Mutations in a nanobody designed against a Spirochaetaceae 8-oxo-dGTP diphosphatase

Target, 8-oxo-dGTP diphosphatase: MPKSVAGIIKKDQKFLLGKRKPGGSIGGKWEFPGGKVESKESLEDALKREFLEELDVEIEVNKFIVMKDFSTNGHKFKLYAFYIDLKSDNIKYNEHDKFDYFTIDEIKKLGDNFADSDKLLLEHL

Starting nanobody: QVQLQESGGGLVQPGGSLRLSCAASGTILALNTTGWYRQAPGKERELVASINIDGQTVYAESVEGRFTISRDNVKNTLYLQMNSLKPEDTAMYYCRDYDTNSWGQGTQVTVSS

Folding the sequences together gives this model.
């Protein structure tokens, strides 16, 4: 079963989301940054790698929050969410158009503009 | 404050087993999200296993299928059952409670023939 990781950054009562650049099936949607776990890669290493690749930032992985099974159109994967901290405020936009902090209510108002698999995480935050 | 005390470490031959315990004491609570970490000499501390409030578990790839994390909230104790031990598992093992960001002082596991 394929695995994916999501990094949850909480500041006060808000959570960091990134808006994906246009194109592809999830282009233009807001998401918790993360990605697919590679072969023989730990969940923590996958998070660190994805944040370096997408935001050019080092992170500290803190708390395992939850695992959720996600299935759509024949694609199945396990989504693992962790609270993490950024080690720097200097982030790059390698795969996202913008980053911003949202409350849970603001995330819910995004509706179809928020990644479907990440919706499963909200009740655990 | 919560205090965590690990026990159950020791010297064991490759292929052997150990069961680590982490007893929590102090102010209140069930153990919610907790985990085991290890640190070998010259290496960074790494997550070995974690169990969340709902009882879901995650494991380092190197220990999956060999180690089992569990918890007993009547005794407020976290466990790590370690089977099929390898020399690469030699490390100081620490428990952590995420809600209080508390760490134990560690218990040494040494796997040597």
């Amino acid at each position: 079963m394929p695995k994916s990781v999501a990094g949850i950054i909480k500041k006060d009562q808000k959570f960091l989301l990134g808006k994906r650049k246009p194109g592809g099936s999830i282009g233009g949607k807001w998401e918790f940054p993360g990605g697919k776990v590679e072969s023989k890669e730990s969940l923590e290493d996958a998070l660190k790698r994805e944040f370096l690749e997408e935001l050019d930032v080092e992170i500290e992985v803190n708390k395992f929050i939850v695992m959720k099974d996600f299935s759509t159109n024949g694609h199945k994967f396990k989504l693992y969410a962790f609270y993490i901290d950024l080690k720097s405020d200097n982030i790059k936009y390698n795969e996202h158009d913008k980053f911003d902090y949202f409350t849970i209510d603001e995330i819910k108002k995004l509706g179809d503009n928020f990644a479907d698999s990440d919706k499963l995480l909200l009740e655990h935050l | 404050q919560v205090q965590l005390q690990e026990s159950g470490g020791g010297l064991v031959q490759p292929g052997g087993s150990l069961r680590l315990s982490c007893a929590a004491s102090g102010t209140i609570l069930a153990l919610n999200t907790t985990g085991w970490y290890r640190q070998a000499p010259g290496k960074e501390r790494e997550l070995v296993a974690s169990i969340n409030i709902d009882g879901q578990t995650v494991y380092a790839e190197s220990v999956e299928g060999r180690f089992t994390i569990s918890r007993d909230n009547v005794k407020n104790t976290l466990y790590l059952q370690m089977n099929s031990l390898k020399p690469e598992d030699t490390a100081m093992y620490y428990c952590r409670d995420y809600d209080t960001n508390s760490w134990g002082q560690g218990t040494q596991v040494t796997v040597s023939s």

The site centred on the target strand from Asn62 to Met67, with Lys40, Leu43 and Tyr80 nearby. The nanobody's CDR2 gathered around target Phe64, while CDR1 and CDR3 met target Lys63. All structures and binding changes were computed predictions, not measurements. Residues were numbered sequentially along each chain, without an antibody numbering scheme. Each trial was built on and compared with the parent sequence, the best design up to that point.

Trial 1. In this model, S50N appeared to leave the binder far worse at binding the target. Its CDR2 residue Ser50 had only grazed target Phe64, and the variant could not be placed reliably. The larger amide may have lacked room there.

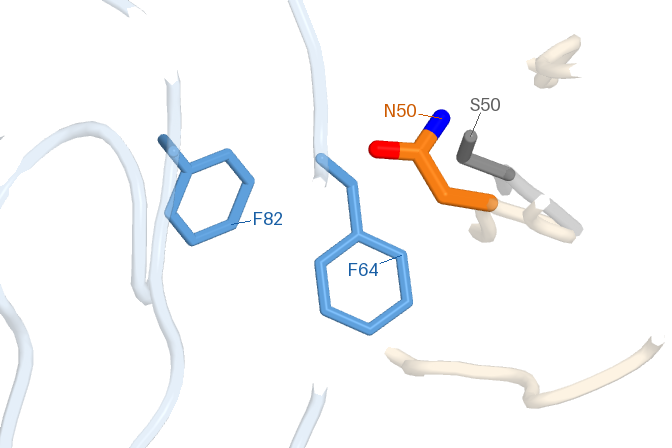
S50N beside target Phe64 and Phe82, with the old side chain gray, the new one orange and target residues blue. Dashes in these pictures mark polar contacts in a single prediction; some don't hold up in repeat predictions, and the text doesn't count them.

Trial 2. As for S50K, predicted binding ended up far worse. No dependable binding mode emerged. Replacing the binder's small serine with a long, charged lysine was plausibly costly beside the nonpolar ring of target Phe64.

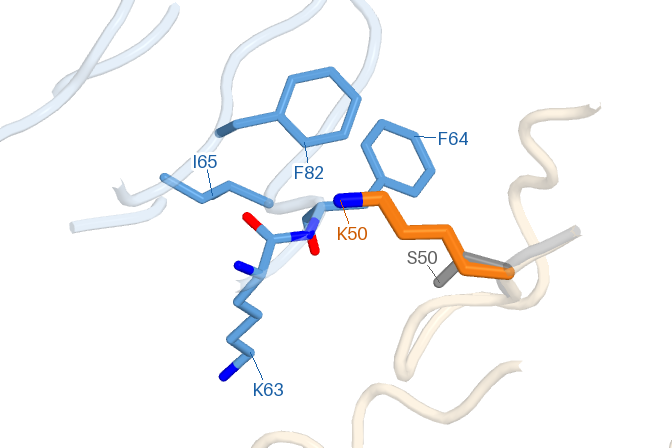
S50K laid onto the parent's pose, with target Lys63, Phe64, Ile65 and Phe82.

Trial 3. For S50I/D99L, the prediction was greatly reduced binding. Isoleucine added branched bulk near target Phe64, while leucine removed the CDR3 carboxylate that had formed a salt bridge with target Lys63. The complex became uncertain, and either mutation could have been responsible.

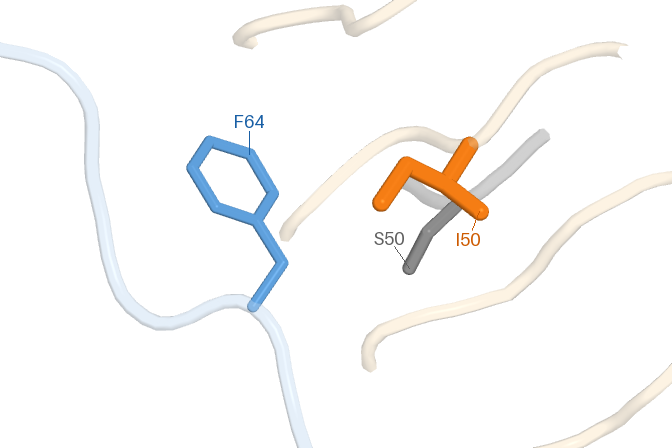
S50I beside target Phe64.

Trial 4. In this model, N52D/D99L appeared to make binding much weaker. In CDR2, Asn52 had rested on target Phe64 and hydrogen-bonded to the backbone of target Ile65. Aspartate lacked the amide's hydrogen-bond donor, and D99L again removed the salt bridge. Either loss might explain why no convincing complex was found.

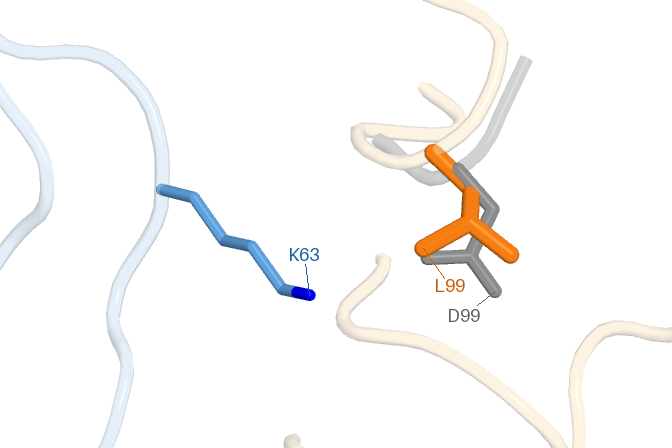
D99L laid onto the parent's pose, with target Lys63.

Trial 5. With Q56M, the binder ended up with far worse predicted binding. Its CDR2 residue Gln56 had lain against target Phe64 and Met67, hydrogen-bonding to the latter's backbone. Methionine offered similar reach without the amide, and the variant's position was unresolved, suggesting that the bond mattered.

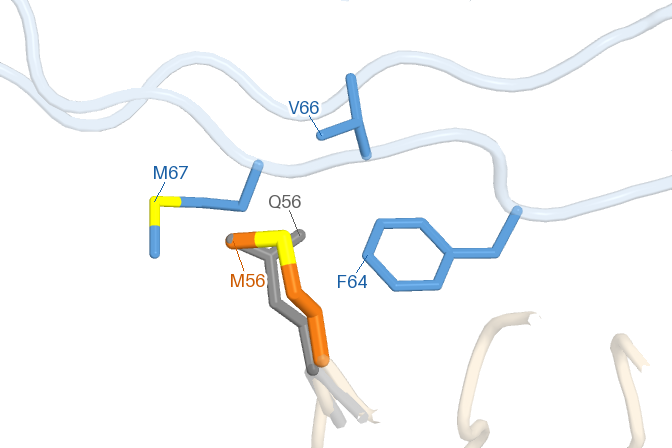
Q56M with target Phe64, Val66 and Met67.

Trial 6. D54R/R96K was predicted to reduce binding sharply. Asp54 in CDR2 had only brushed target His124, as had Arg96 in CDR3 with target Asn62. One mutation reversed a charge and the other replaced a guanidinium with an amine. Such faint contacts did not explain the loss of a reliable fit.

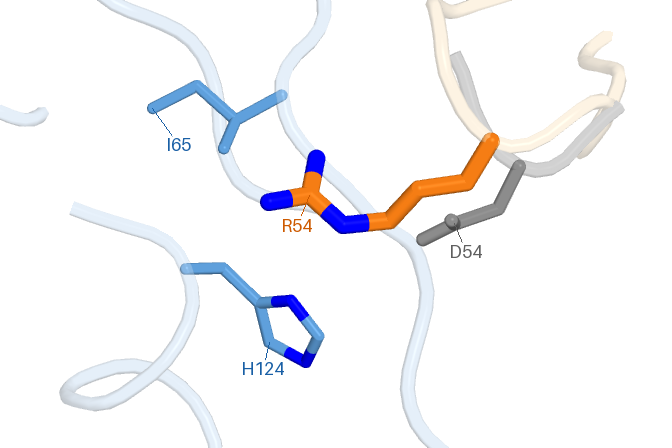
D54R with target Ile65 and His124.

Trial 7. In this model, T33L appeared to leave the binder far worse at binding. Thr33 in CDR1 had leaned on target Lys63, whereas the variant had no clear placement. Leucine's added bulk or missing hydroxyl may have suited the strand poorly. The starting design remained the parent sequence.

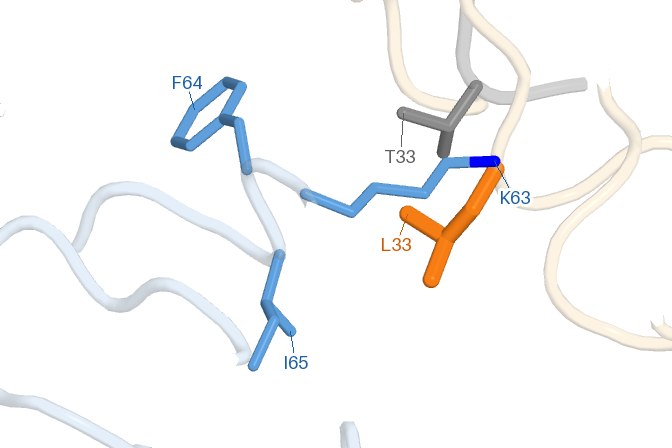
T33L with target Lys63, Phe64 and Ile65.

Trial 8. As for V58I/Y98Q, the binder ended up with better predicted binding. In CDR2, Ile58 kept valine's contacts with target Leu43, Phe64 and Tyr80 and also reached Phe82. In CDR3, Gln98 gave up tyrosine's packing against target Asn62, stayed against Lys63 and gained a hydrogen bond to the Phe64 backbone. Binder Arg96 also acquired a hydrogen bond to the backbone of target Asn62. Fuller hydrophobic packing and new polar anchoring could each have helped, and both mutations were carried forward.

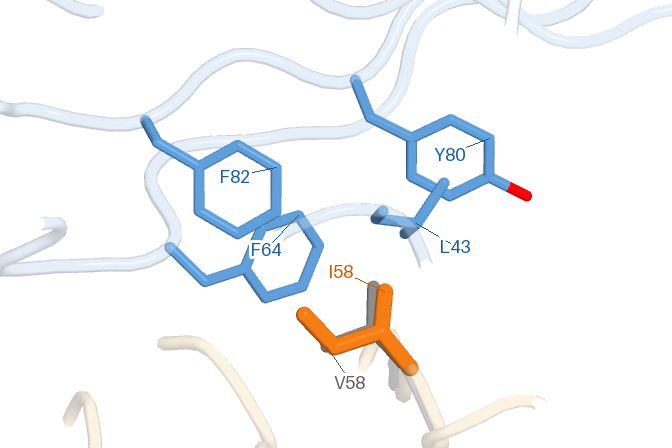
V58I among target Leu43, Phe64, Tyr80 and Phe82.

Trial 9. For I28S/D54V, the prediction was reduced binding. CDR1 position 28 had no persistent target contact with either side chain, and binder Val54 lost aspartate's marginal contact with target His124. The contacts offered little explanation, and the pair was discarded.

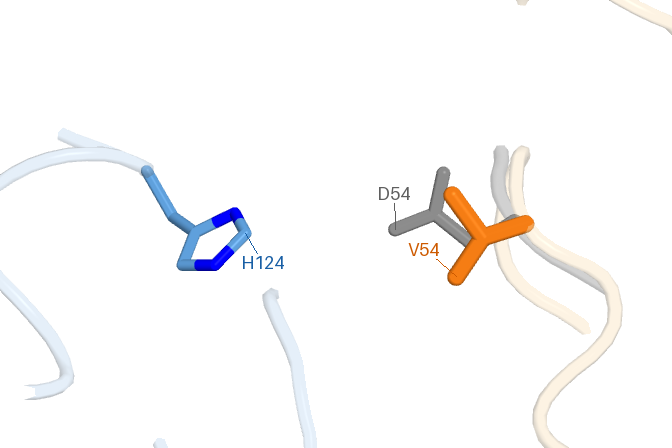
D54V with target His124.

Trial 10. In this model, S50K/R96L appeared to weaken binding greatly. Binder Ser50 had by now settled against target Phe64; lysine traded this for a salt bridge with target Glu44. Binder Leu96 lost arginine's hydrogen bond to the backbone of target Asn62, although binder Gln98 gained one there. The new polar contacts apparently could not compensate, consistent with the earlier result for S50K alone.

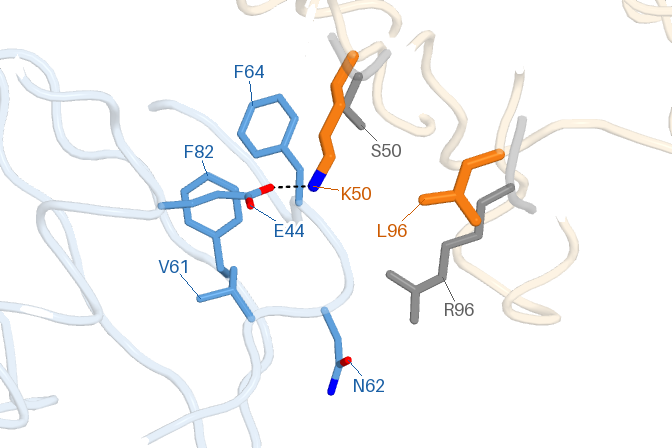
S50K/R96L with target Glu44, Asn62, Phe64 and Phe82.

Trial 11. With Q56L, computed binding ended up far worse. Leucine retained the contacts with target Phe64 and Met67 and added Val66, but lost the hydrogen bond to the Met67 backbone. Binder Ile58 also parted from target Leu43, and binder Glu61 from target Lys40. Together with Q56M, this suggested that nonpolar packing could not replace the amide's anchoring role.

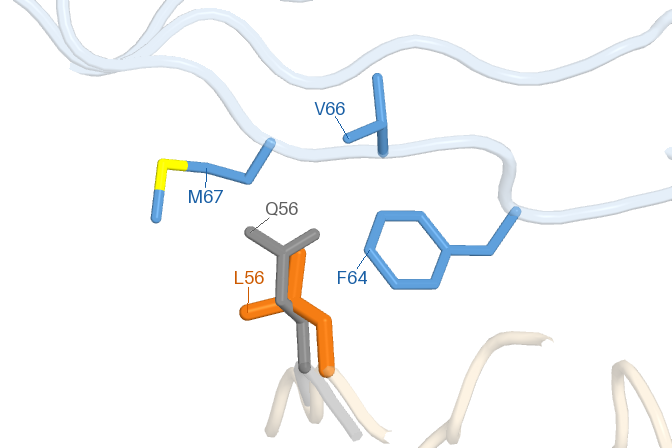
Q56L with target Phe64, Val66 and Met67.

Trial 12. A30R/L31T was predicted to enhance binding. Neither CDR1 position touched the target consistently before or after, so direct contacts did not account for the gain. The more polar side chains may have influenced the loop's shape, but their effects were not separated. Both joined the parent sequence.

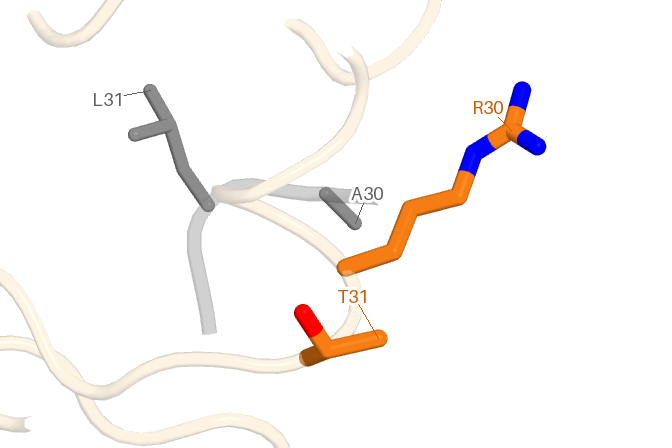
A30R/L31T, with the old binder laid onto the new pose and no target residue close enough to draw.

Trial 13. In this model, I53P appeared to leave the binder better at binding the target. Neither residue at this CDR2 position made a lasting target contact, leaving the gain unexplained at the interface. Proline's restricted backbone may have steadied the loop bearing binder Asn52 and Gln56. The mutation was retained.

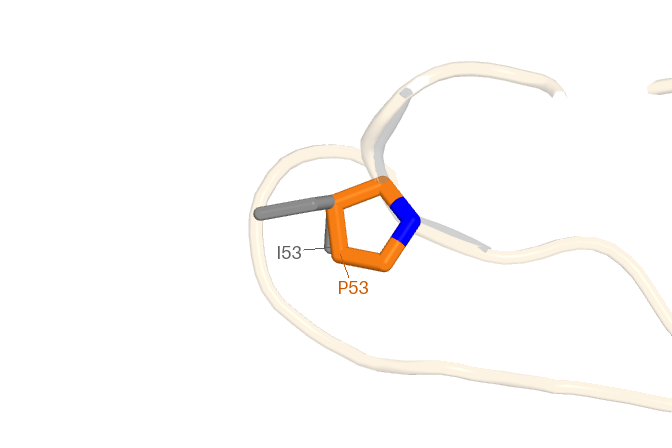
I53P, with no target residue near enough to be shown.

Trial 14. As for R30A/Q98F, the binder ended up with worse predicted binding. Its position 30 still made no sustained contact. Binder Phe98 lay against target Asn62 and Lys63, as the original tyrosine had, and lacked glutamine's hydrogen bond to the target Phe64 backbone. The parent's packing of binder Thr33 against target Phe64, and of framework Leu47 against target Glu44, also disappeared. The missing amide was a plausible cause, but reverting Arg30 could have contributed.

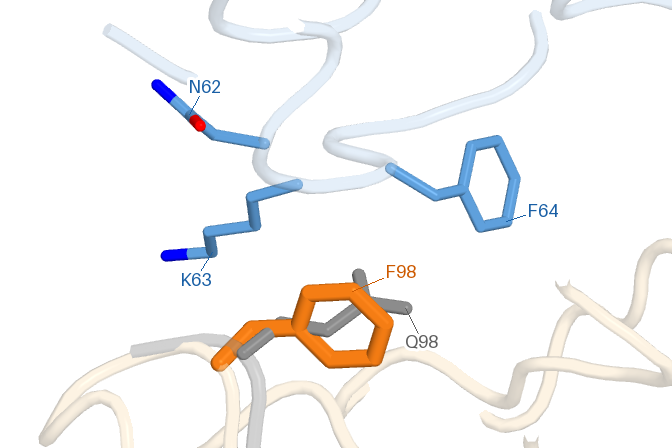
Q98F with target Asn62, Lys63 and Phe64.

Trial 15. For S50F/I58F, the prediction was a large loss of binding. Binder Ser50 had lightly touched target Phe64, and binder Ile58 had fitted against the hydrophobic patch around it. The variant gave no trustworthy complex, perhaps because the added rings overcrowded this surface.

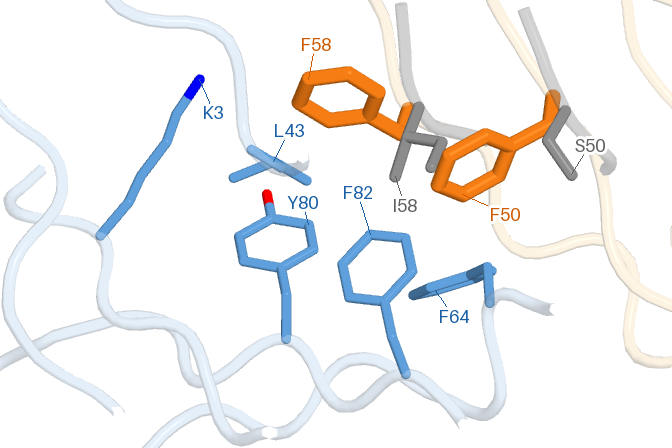
S50F/I58F with target Lys3, Leu43, Phe64, Tyr80 and Phe82.

Trial 16. In this model, T33R/Q56Y appeared to make binding far worse. In the parent sequence, binder Thr33 and Gln56 had packed along the strand and hydrogen-bonded to the backbones of target Phe64 and Met67, respectively. The bulkier replacements may have disrupted either anchor, but the variant's placement was too uncertain to tell.

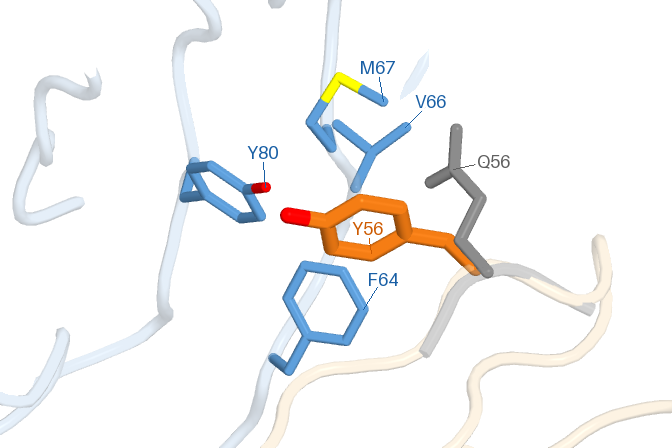
Q56Y laid onto the parent's pose, with target Phe64, Val66, Met67 and Tyr80.

The best design, from trial 13, carried A30R/L31T/I53P/V58I/Y98Q. Its interface was modelled with confidence, and it was predicted to bind far better than the starting nanobody.

Final nanobody: QVQLQESGGGLVQPGGSLRLSCAASGTILRTNTTGWYRQAPGKERELVASINPDGQTIYAESVEGRFTISRDNVKNTLYLQMNSLKPEDTAMYYCRDQDTNSWGQGTQVTVSS

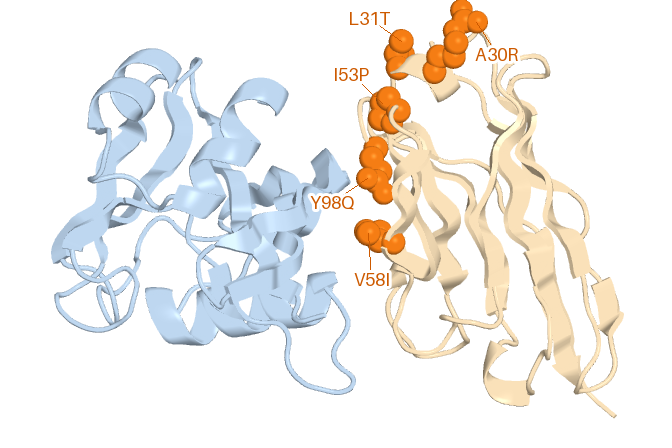
The final complex, with the target pale blue, the binder pale orange and side chains that differ from the start as orange spheres.

Overall, the predictions favored a binder that hydrogen-bonded along the target strand's backbone while covering the neighboring hydrophobic patch. Binder Arg96 bonded to the backbone of target Asn62, binder Thr33 and Gln98 to that of Phe64, binder Asn52 to that of Ile65, and binder Gln56 to that of Met67. The case for an amide was clearest at position 56. A branched aliphatic residue at binder position 58 suited target Leu43, Phe64, Tyr80 and Phe82, while acidic binder Asp99 paired with target Lys63, although neither position was varied alone.

The predictions also favored a small serine at binder position 50 and, away from the contacts, Pro53 and the Arg30/Thr31 pair. They disfavored larger side chains at positions 33 and 50, and nonpolar replacements for Gln56, even one that reached an additional target residue.